The starting design was a 66-residue minibinder that laid two helices against a Sel1 repeat protein from Piscirickettsiaceae.

Target sequence: MLALPLQTRASSLQAGVDAFADKDYAQAFKIFKHRSLQGDAIAQFGLAKMYRQGLGMPTDFSKALKWYQKAAQQNYAVAMSHLGEMYEQGLGVQANTETARNWYRMACSNRCSDGCRHLKRLDQTIGH

Starting binder sequence: EEEEEEEEARELFEAVQKIMKRRARRVENRLRNKDLSEEDRREILRDFIDEQKDMTDLVQPVLQKQ

Computed backbone of the complex, before any changes:
Amino acid sequence: MLALPLQTRASSLQAGVDAFADKDYAQAFKIFKHRSLQGDAIAQFGLAKMYRQGLGMPTDFSKALKWYQKAAQQNYAVAMSHLGEMYEQGLGVQANTETARNWYRMACSNRCSDGCRHLKRLDQTIGH
Amino acid sequence: EEEEEEEEARELFEAVQKIMKRRARRVENRLRNKDLSEEDRREILRDFIDEQKDMTDLVQPVLQKQ
Repeated sequence: MLALPLQTRASSLQAGVDAFADKDYAQAFKIFKHRSLQGDAIAQFGLAKMYRQGLGMPTDFSKALKWYQKAAQQNYAVAMSHLGEMYEQGLGVQANTETARNWYRMACSNRCSDGCRHLKRLDQTIGH
Repeated sequence: EEEEEEEEARELFEAVQKIMKRRARRVENRLRNKDLSEEDRREILRDFIDEQKDMTDLVQPVLQKQ
């Protein structure tokens, strides 16, 4: 890897987000993977999303779960909501509605509206 | 170290806001085309909403720290 200019290094996460926004998934993956290994929760969420949706790569639910979990451990509430969806649908894990409900509740408690919406949906569908 | 993380978060938030504003302006311009069918209009809006949500999801931790 060639040495990067100082301005590129100072904004490398931003470059990953820009690449993702432009659908340059090869570049987005490279940047998000690098920053994910350094513990950056935003990069971990982005990487997990790419694995779950197969953006620039084949879908890999096991890796998506791994990276969503790491982001959730850093209070990334949207990652918690996505974990809830994966447990509800059995994507990469055995389906478990109660585990999904717990993830949605945690996301909702951390101000993720998607988590609150999923929690309400489950409570209305199952009748509590 | 925390001050550097806050600066990076602010820069990322600003970059995302610029991306979202640029996309909104482009969608507004596309929707001024009176030759669009209602199906075309709905598809453009659906894609726009999905893309904007992807961006807000990426910066949610920054919004919670602010």

On the binder's first helix, L12 and A15 rested on target Q14, and I19 lay against target V17, D18 and A21. On the second, L58 met target V17 and F45, while K53 and D54 formed salt bridges with target D114 and K49, respectively.

All structures and outcomes here were computed, and none was tested by experiment. Each variant was compared with the parent, the best design up to that point.

## Variant 1: position 57

Changing D to S at position 57 reduced predicted binding. In the second helix, D57 had contacted target F45 and V78 and made a backbone hydrogen bond to target Y76, despite lying near the like charge of target D114. Serine removed that charge, yet the variant could not be placed reliably, perhaps because the smaller side chain covered too little surface.

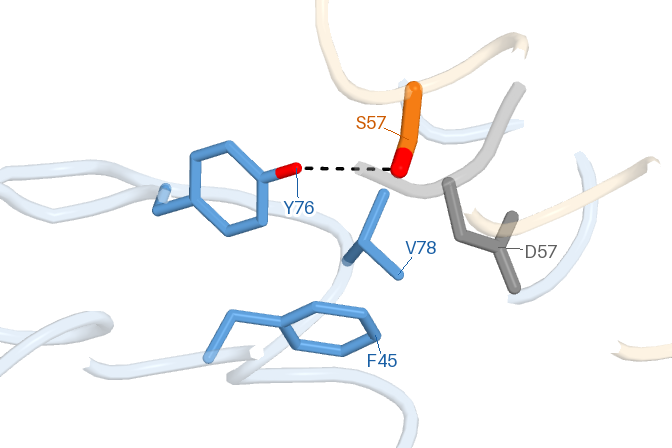
D to S at position 57, with the old side chain gray, the new one orange, and target F45, Y76 and V78 blue. Here and below, any dashes link polar atoms that lie close in one sampled model; only those that persist from model to model count as bonds in the text.

## Variant 2: position 19

The edit I to Y at position 19 gave a poorer predicted binder. Isoleucine had fitted against target V17, D18 and A21, whereas tyrosine yielded no dependable model. Its ring may have been too bulky for this helical surface.

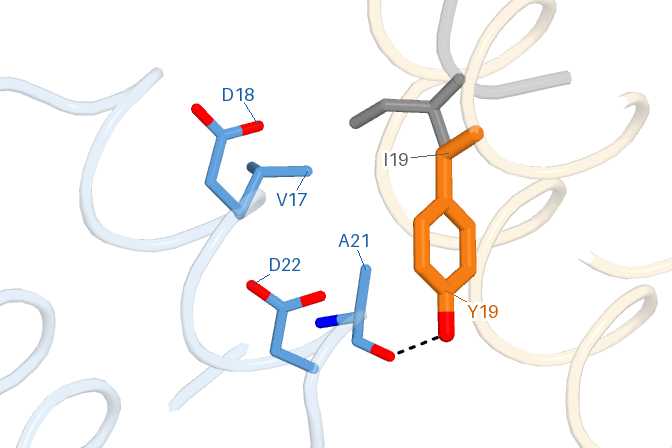
I to Y at position 19, beside target V17, D18, A21 and D22.

## Variant 3: positions 8 and 60

Together, E to Y at position 8 and Q to K at position 60 were expected to hurt. E8 had only grazed target A10, while Q60 had lain against target V78 and hydrogen-bonded to its backbone. Losing that bond was a possible cause, but the new placement was uncertain and the edits' effects could not be separated.

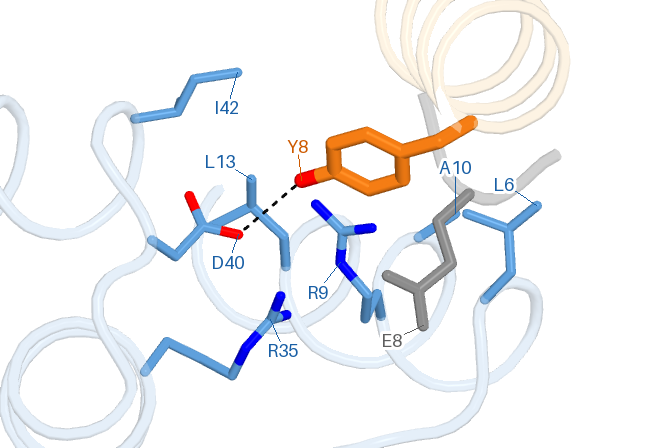
E to Y at position 8, with target A10, L13, R35 and D40.

## Variant 4: positions 19 and 58

Predicted binding was weaker with I to R at position 19 and L to A at position 58. Both original side chains had touched target V17, and L58 also reached target F45. No trustworthy arrangement emerged. Adding a charge at one site and shortening the other plausibly cost hydrophobic packing.

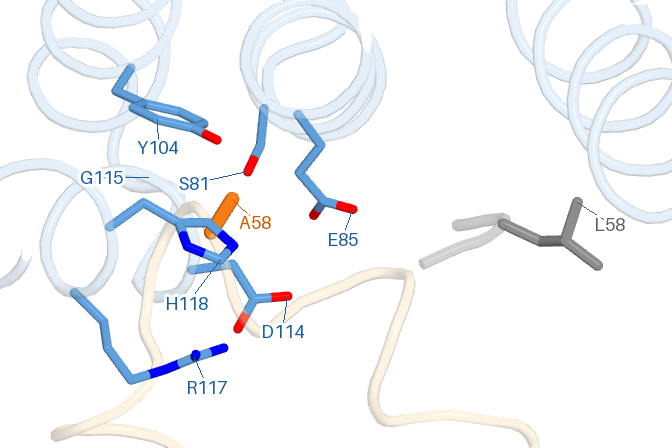
L to A at position 58, laid onto the parent's pose, with target S81, E85, Y104 and D114.

## Variant 5: positions 54 and 61

Combining D to A at position 54 with P to E at position 61 reduced predicted binding. D54 had touched target F20 and paired with target K49, and P61 had rested on target Y76. The complex was modelled too uncertainly to show new contacts, but alanine cannot form a salt bridge, and glutamate may have suited the aromatic neighbour poorly. The starting design remained the parent.

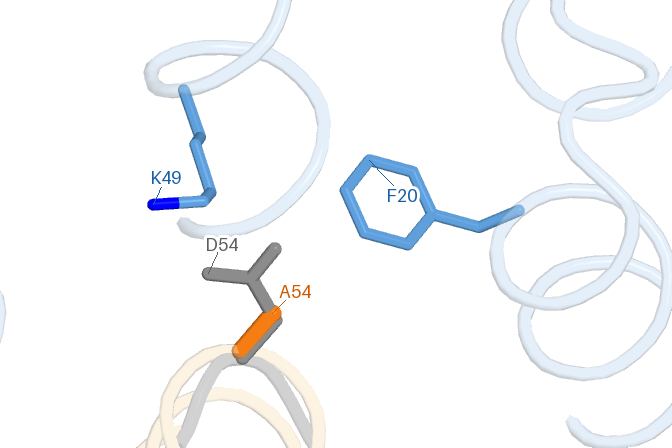
D to A at position 54, laid onto the parent's pose, with target F20 and K49.

## Variant 6: positions 11 and 58

With E to D at position 11 and L to F at position 58, predicted binding was improved. Position 11 stayed marginal, brushing target Q14. F58 kept leucine's contacts with target V17 and F45 and added target F20, F32 and G46, although the backbone hydrogen bond to target Y76 disappeared. The ring probably filled this aromatic pocket more fully, but neither edit was tested alone.

Elsewhere, binder E8 gained packing and a hydrogen bond to the backbone of target L13, while nearing the like charge of target D40. Binder E51 lost its salt bridge with target K23, and binder Q60 its bond to the backbone of target V78. Both edits were carried forward.

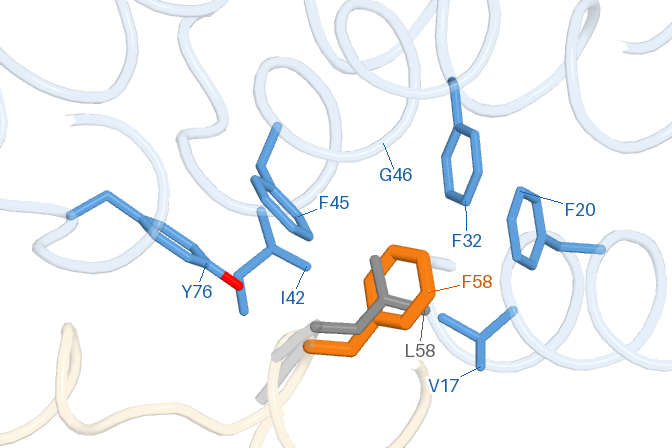
L to F at position 58, among target V17, F20, F32, F45 and G46.

## Variant 7: positions 12 and 57

The pair L to H at position 12 and D to H at position 57 made a far poorer predicted binder. In this parent, L12 lay among target L13, V17 and I42, and D57 still met target F45 and V78. The variant had no reliable placement. Polar histidine may have disrupted the hydrophobic cluster at 12, though the loss of D57 could also have mattered.

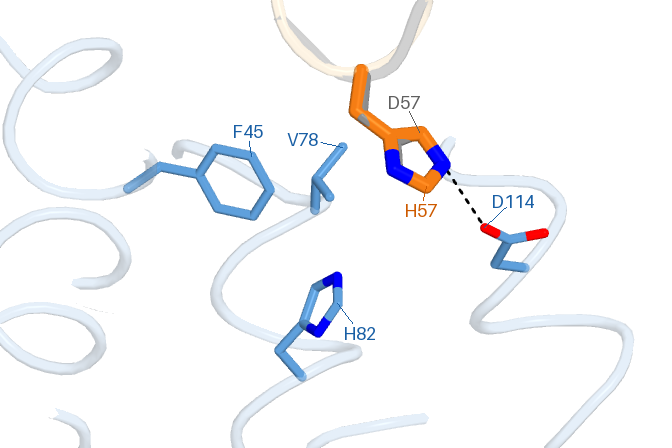
D to H at position 57, near target F45, V78, H82 and D114.

## Variant 8: positions 19 and 62

Predicted binding was essentially unchanged by I to K at position 19 and V to L at position 62. K19 kept the contact with target A21 but exchanged those with target V17 and D18 for a salt bridge to target D22. L62 reached target I42, where valine had made no lasting contact. Binder R22 meanwhile lost its own bridge to target D22, so gains and losses may have cancelled. The parent was retained.

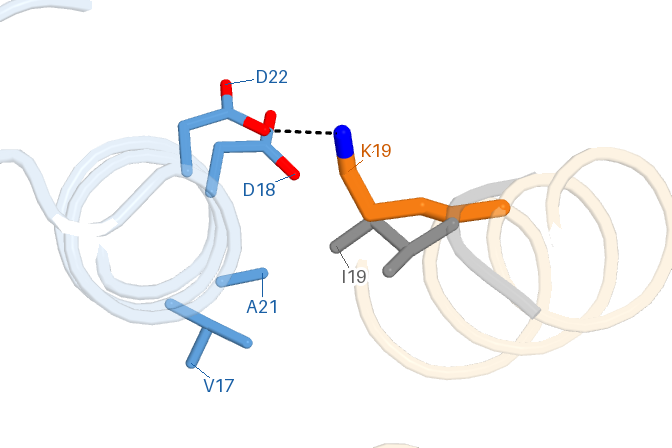
I to K at position 19, with target V17, D18, A21 and D22.

## Variant 9: positions 12 and 22

Introducing L to T at position 12 and R to Q at position 22 greatly reduced predicted binding. The edits removed a leucine lodged against target L13, V17 and I42 and a charge paired with target D22. Small, polar threonine and neutral glutamine probably could not take over those roles, although no credible complex was available to confirm this.

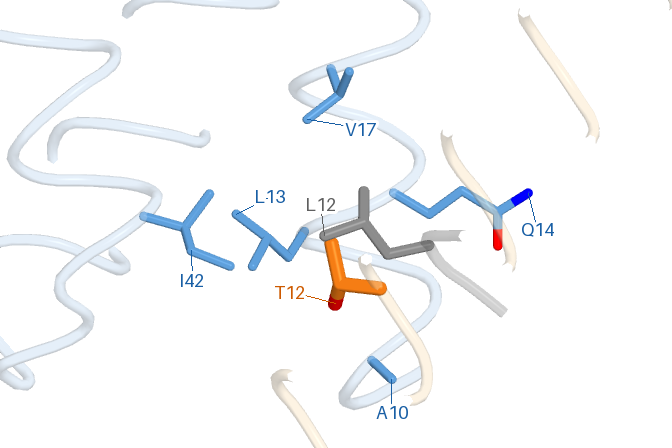
L to T at position 12, beside target L13, Q14, V17 and I42.

## Variant 10: position 60

On its own, Q to H at position 60 left predicted binding about the same. Glutamine had touched target V78 and, in this parent, hydrogen-bonded to the backbone of target A77. Histidine lost the bond but lay against target V78 and C112, apparently an even trade. The edit was not adopted.

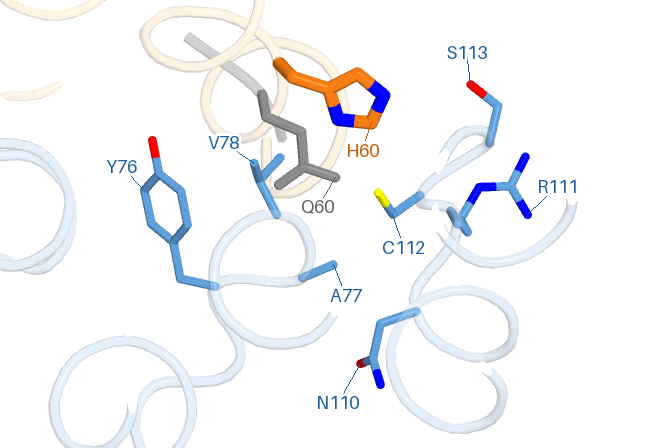
Q to H at position 60, with target A77, V78, R111 and C112.

## Variant 11: position 54

The edit D to E at position 54 made little difference to predicted binding. Glutamate preserved the salt bridge with target K49 and added contact with target F20, suggesting that either length of acidic side chain could serve. The parent kept D54.

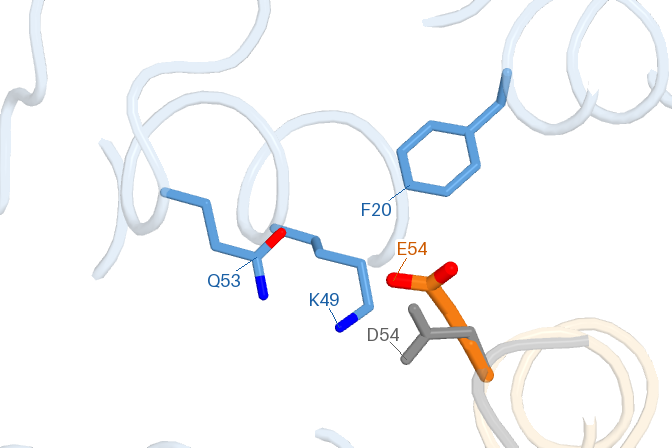
D to E at position 54, near target F20, K49 and Q53.

## Variant 12: position 57

Changing D to F at position 57 was expected to hurt. Phenylalanine retained aspartate's packing and backbone hydrogen bond and also reached target H82 and D114. However, binder K53 came near the like charge of target R117, and binder M55 lost touch with target F20. These shifts may have outweighed the added contact, and the edit was dropped.

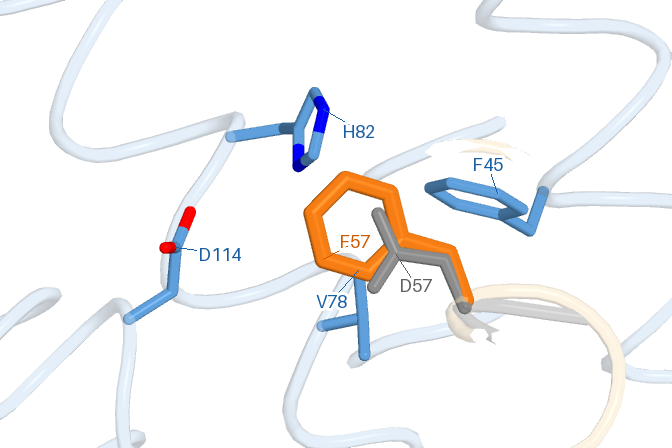
D to F at position 57, with target F45, V78, H82 and D114.

## Variant 13: position 62

Predicted binding was stronger with V to I at position 62. Valine had made no consistent contact, whereas the slightly larger isoleucine just brushed target I42. Binder E4 also settled against target L6. These small changes did not clearly explain the gain. This variant became the parent.

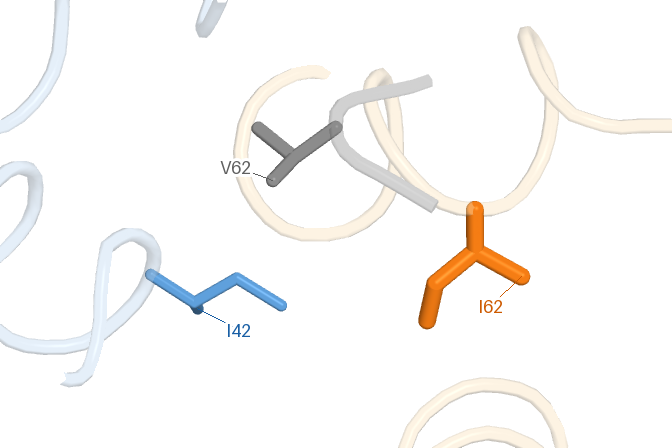
V to I at position 62, with the old binder laid onto the new pose beside target I42.

## Variant 14: positions 15 and 65

The variant with A to F at position 15 and K to R at position 65 was a poorer predicted binder. F15 extended alanine's contact with target Q14 to target D18, while neither residue at 65 engaged the target steadily. Binder R22 and E51 gained salt bridges with target D18 and K23, but binder E4 and E8 lost their hold on target L6 and L13. The bulky ring may have shifted the first helix. Neither edit was kept.

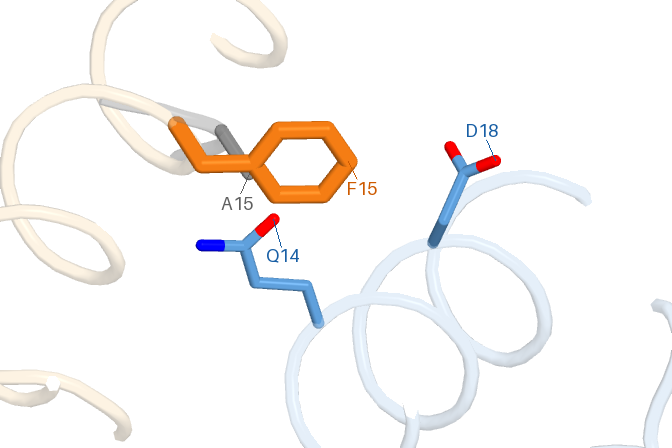
A to F at position 15, beside target Q14 and D18.

## Variant 15: positions 23 and 60

Pairing R to L at position 23 with Q to H at position 60 improved predicted binding. R23 had rested on target A21 and hydrogen-bonded to its backbone, whereas leucine only skimmed it. H60 kept glutamine's contact with target V78, added target C112 and hydrogen-bonded to the backbone of target R111.

Binder R22 and R26 gained salt bridges with target D18 and D22, respectively, and binder I19 gained contact with target D18. The E4 and E8 contacts lost in variant 14 were lost here too, so they appeared dispensable. Since histidine alone had been neutral in an earlier parent, the gain may have depended on L23 or on the combination of residues. Both edits were carried forward.

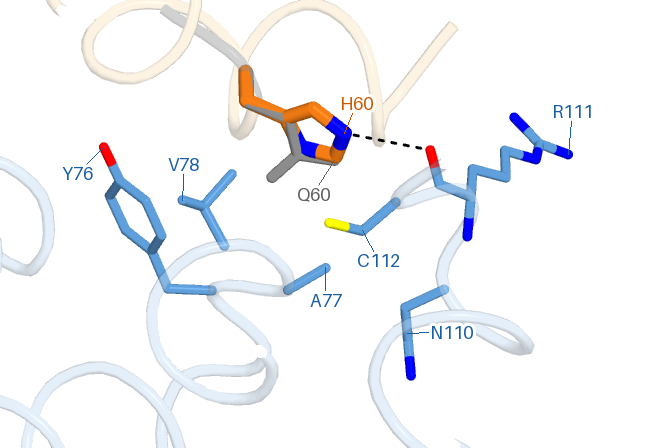
Q to H at position 60, among target V78, N110, R111 and C112.

## Variant 16: positions 26 and 58

Predicted binding was much weaker after R to N at position 26 and F to T at position 58. R26 had paired with target D22, and F58 had occupied the pocket around target F20, F32 and F45. The binder could no longer be positioned with confidence. An underfilled pocket was a likely cause, though the lost charge may have contributed.

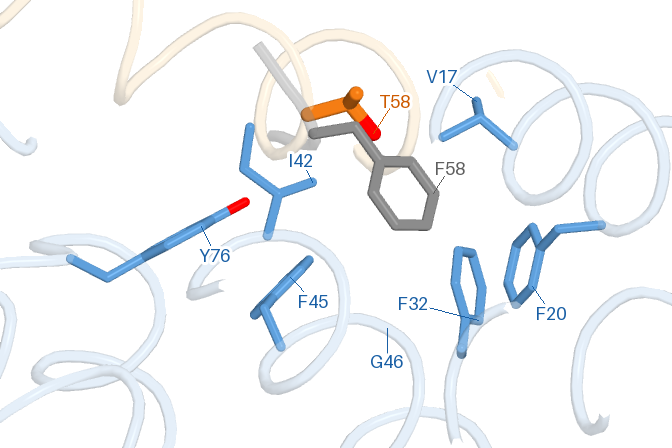
F to T at position 58, laid onto the parent's pose, with target V17, F20, F32 and F45.

## Variant 17: position 57

The edit D to I at position 57 produced a far poorer predicted binder. Isoleucine kept the contacts with target F45, Y76 and V78 and removed the like charge near target D114, while binder H60 lost its bond to the backbone of target R111. A branched hydrophobic side chain may have disturbed the local fit, but the contacts did not explain so large a decline. The parent was retained.

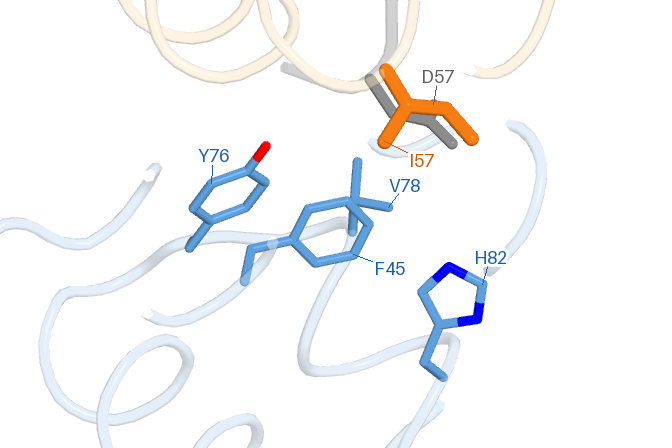
D to I at position 57, with target F45, Y76, V78 and H82.

## The final design and the target's preferences

The best design was variant 15, a far better predicted binder than the start, with a confidently modelled interface. It carried E to D at position 11, R to L at position 23, L to F at position 58, Q to H at position 60 and V to I at position 62.

Final binder sequence: EEEEEEEEARDLFEAVQKIMKRLARRVENRLRNKDLSEEDRREILRDFIDEQKDMTDFVHPILQKQ

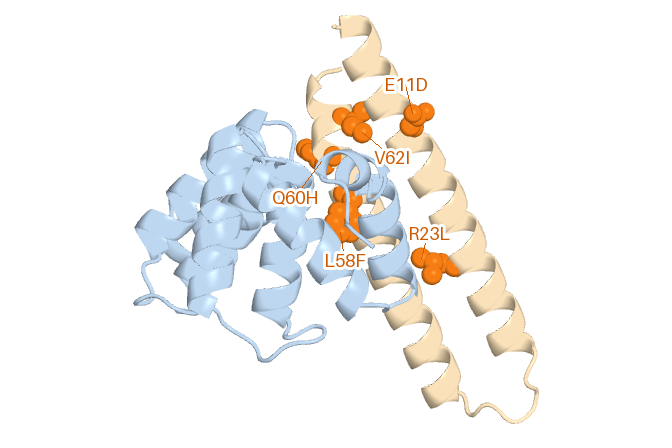
The final complex, with the target pale blue, the binder pale orange and the side chains that differ from the start as orange spheres.

The predictions favored a hydrophobic centre, with binder F58 in the pocket formed by target V17, F20, F32, F45 and G46, flanked by binder M55 and P61. On the first helix they favored aliphatic L12 and I19 and a small A15. Complementary charges surrounded this centre: binder R22 and R26 faced the acidic patch of target D18 and D22, binder K53 faced target D114, and an acidic residue at position 54 faced target K49. Isoleucine was preferred to valine at 62, and histidine at 60 was favored in company with leucine at 23.

The predictions disfavored tyrosine at 19 and every replacement tried for D57, despite its nearby like charge. Variants with small residues at 58, polar residues at 12, a bulky ring at 15 or no acid at 54 also fared poorly, although each carried a second edit that may have shared the cost.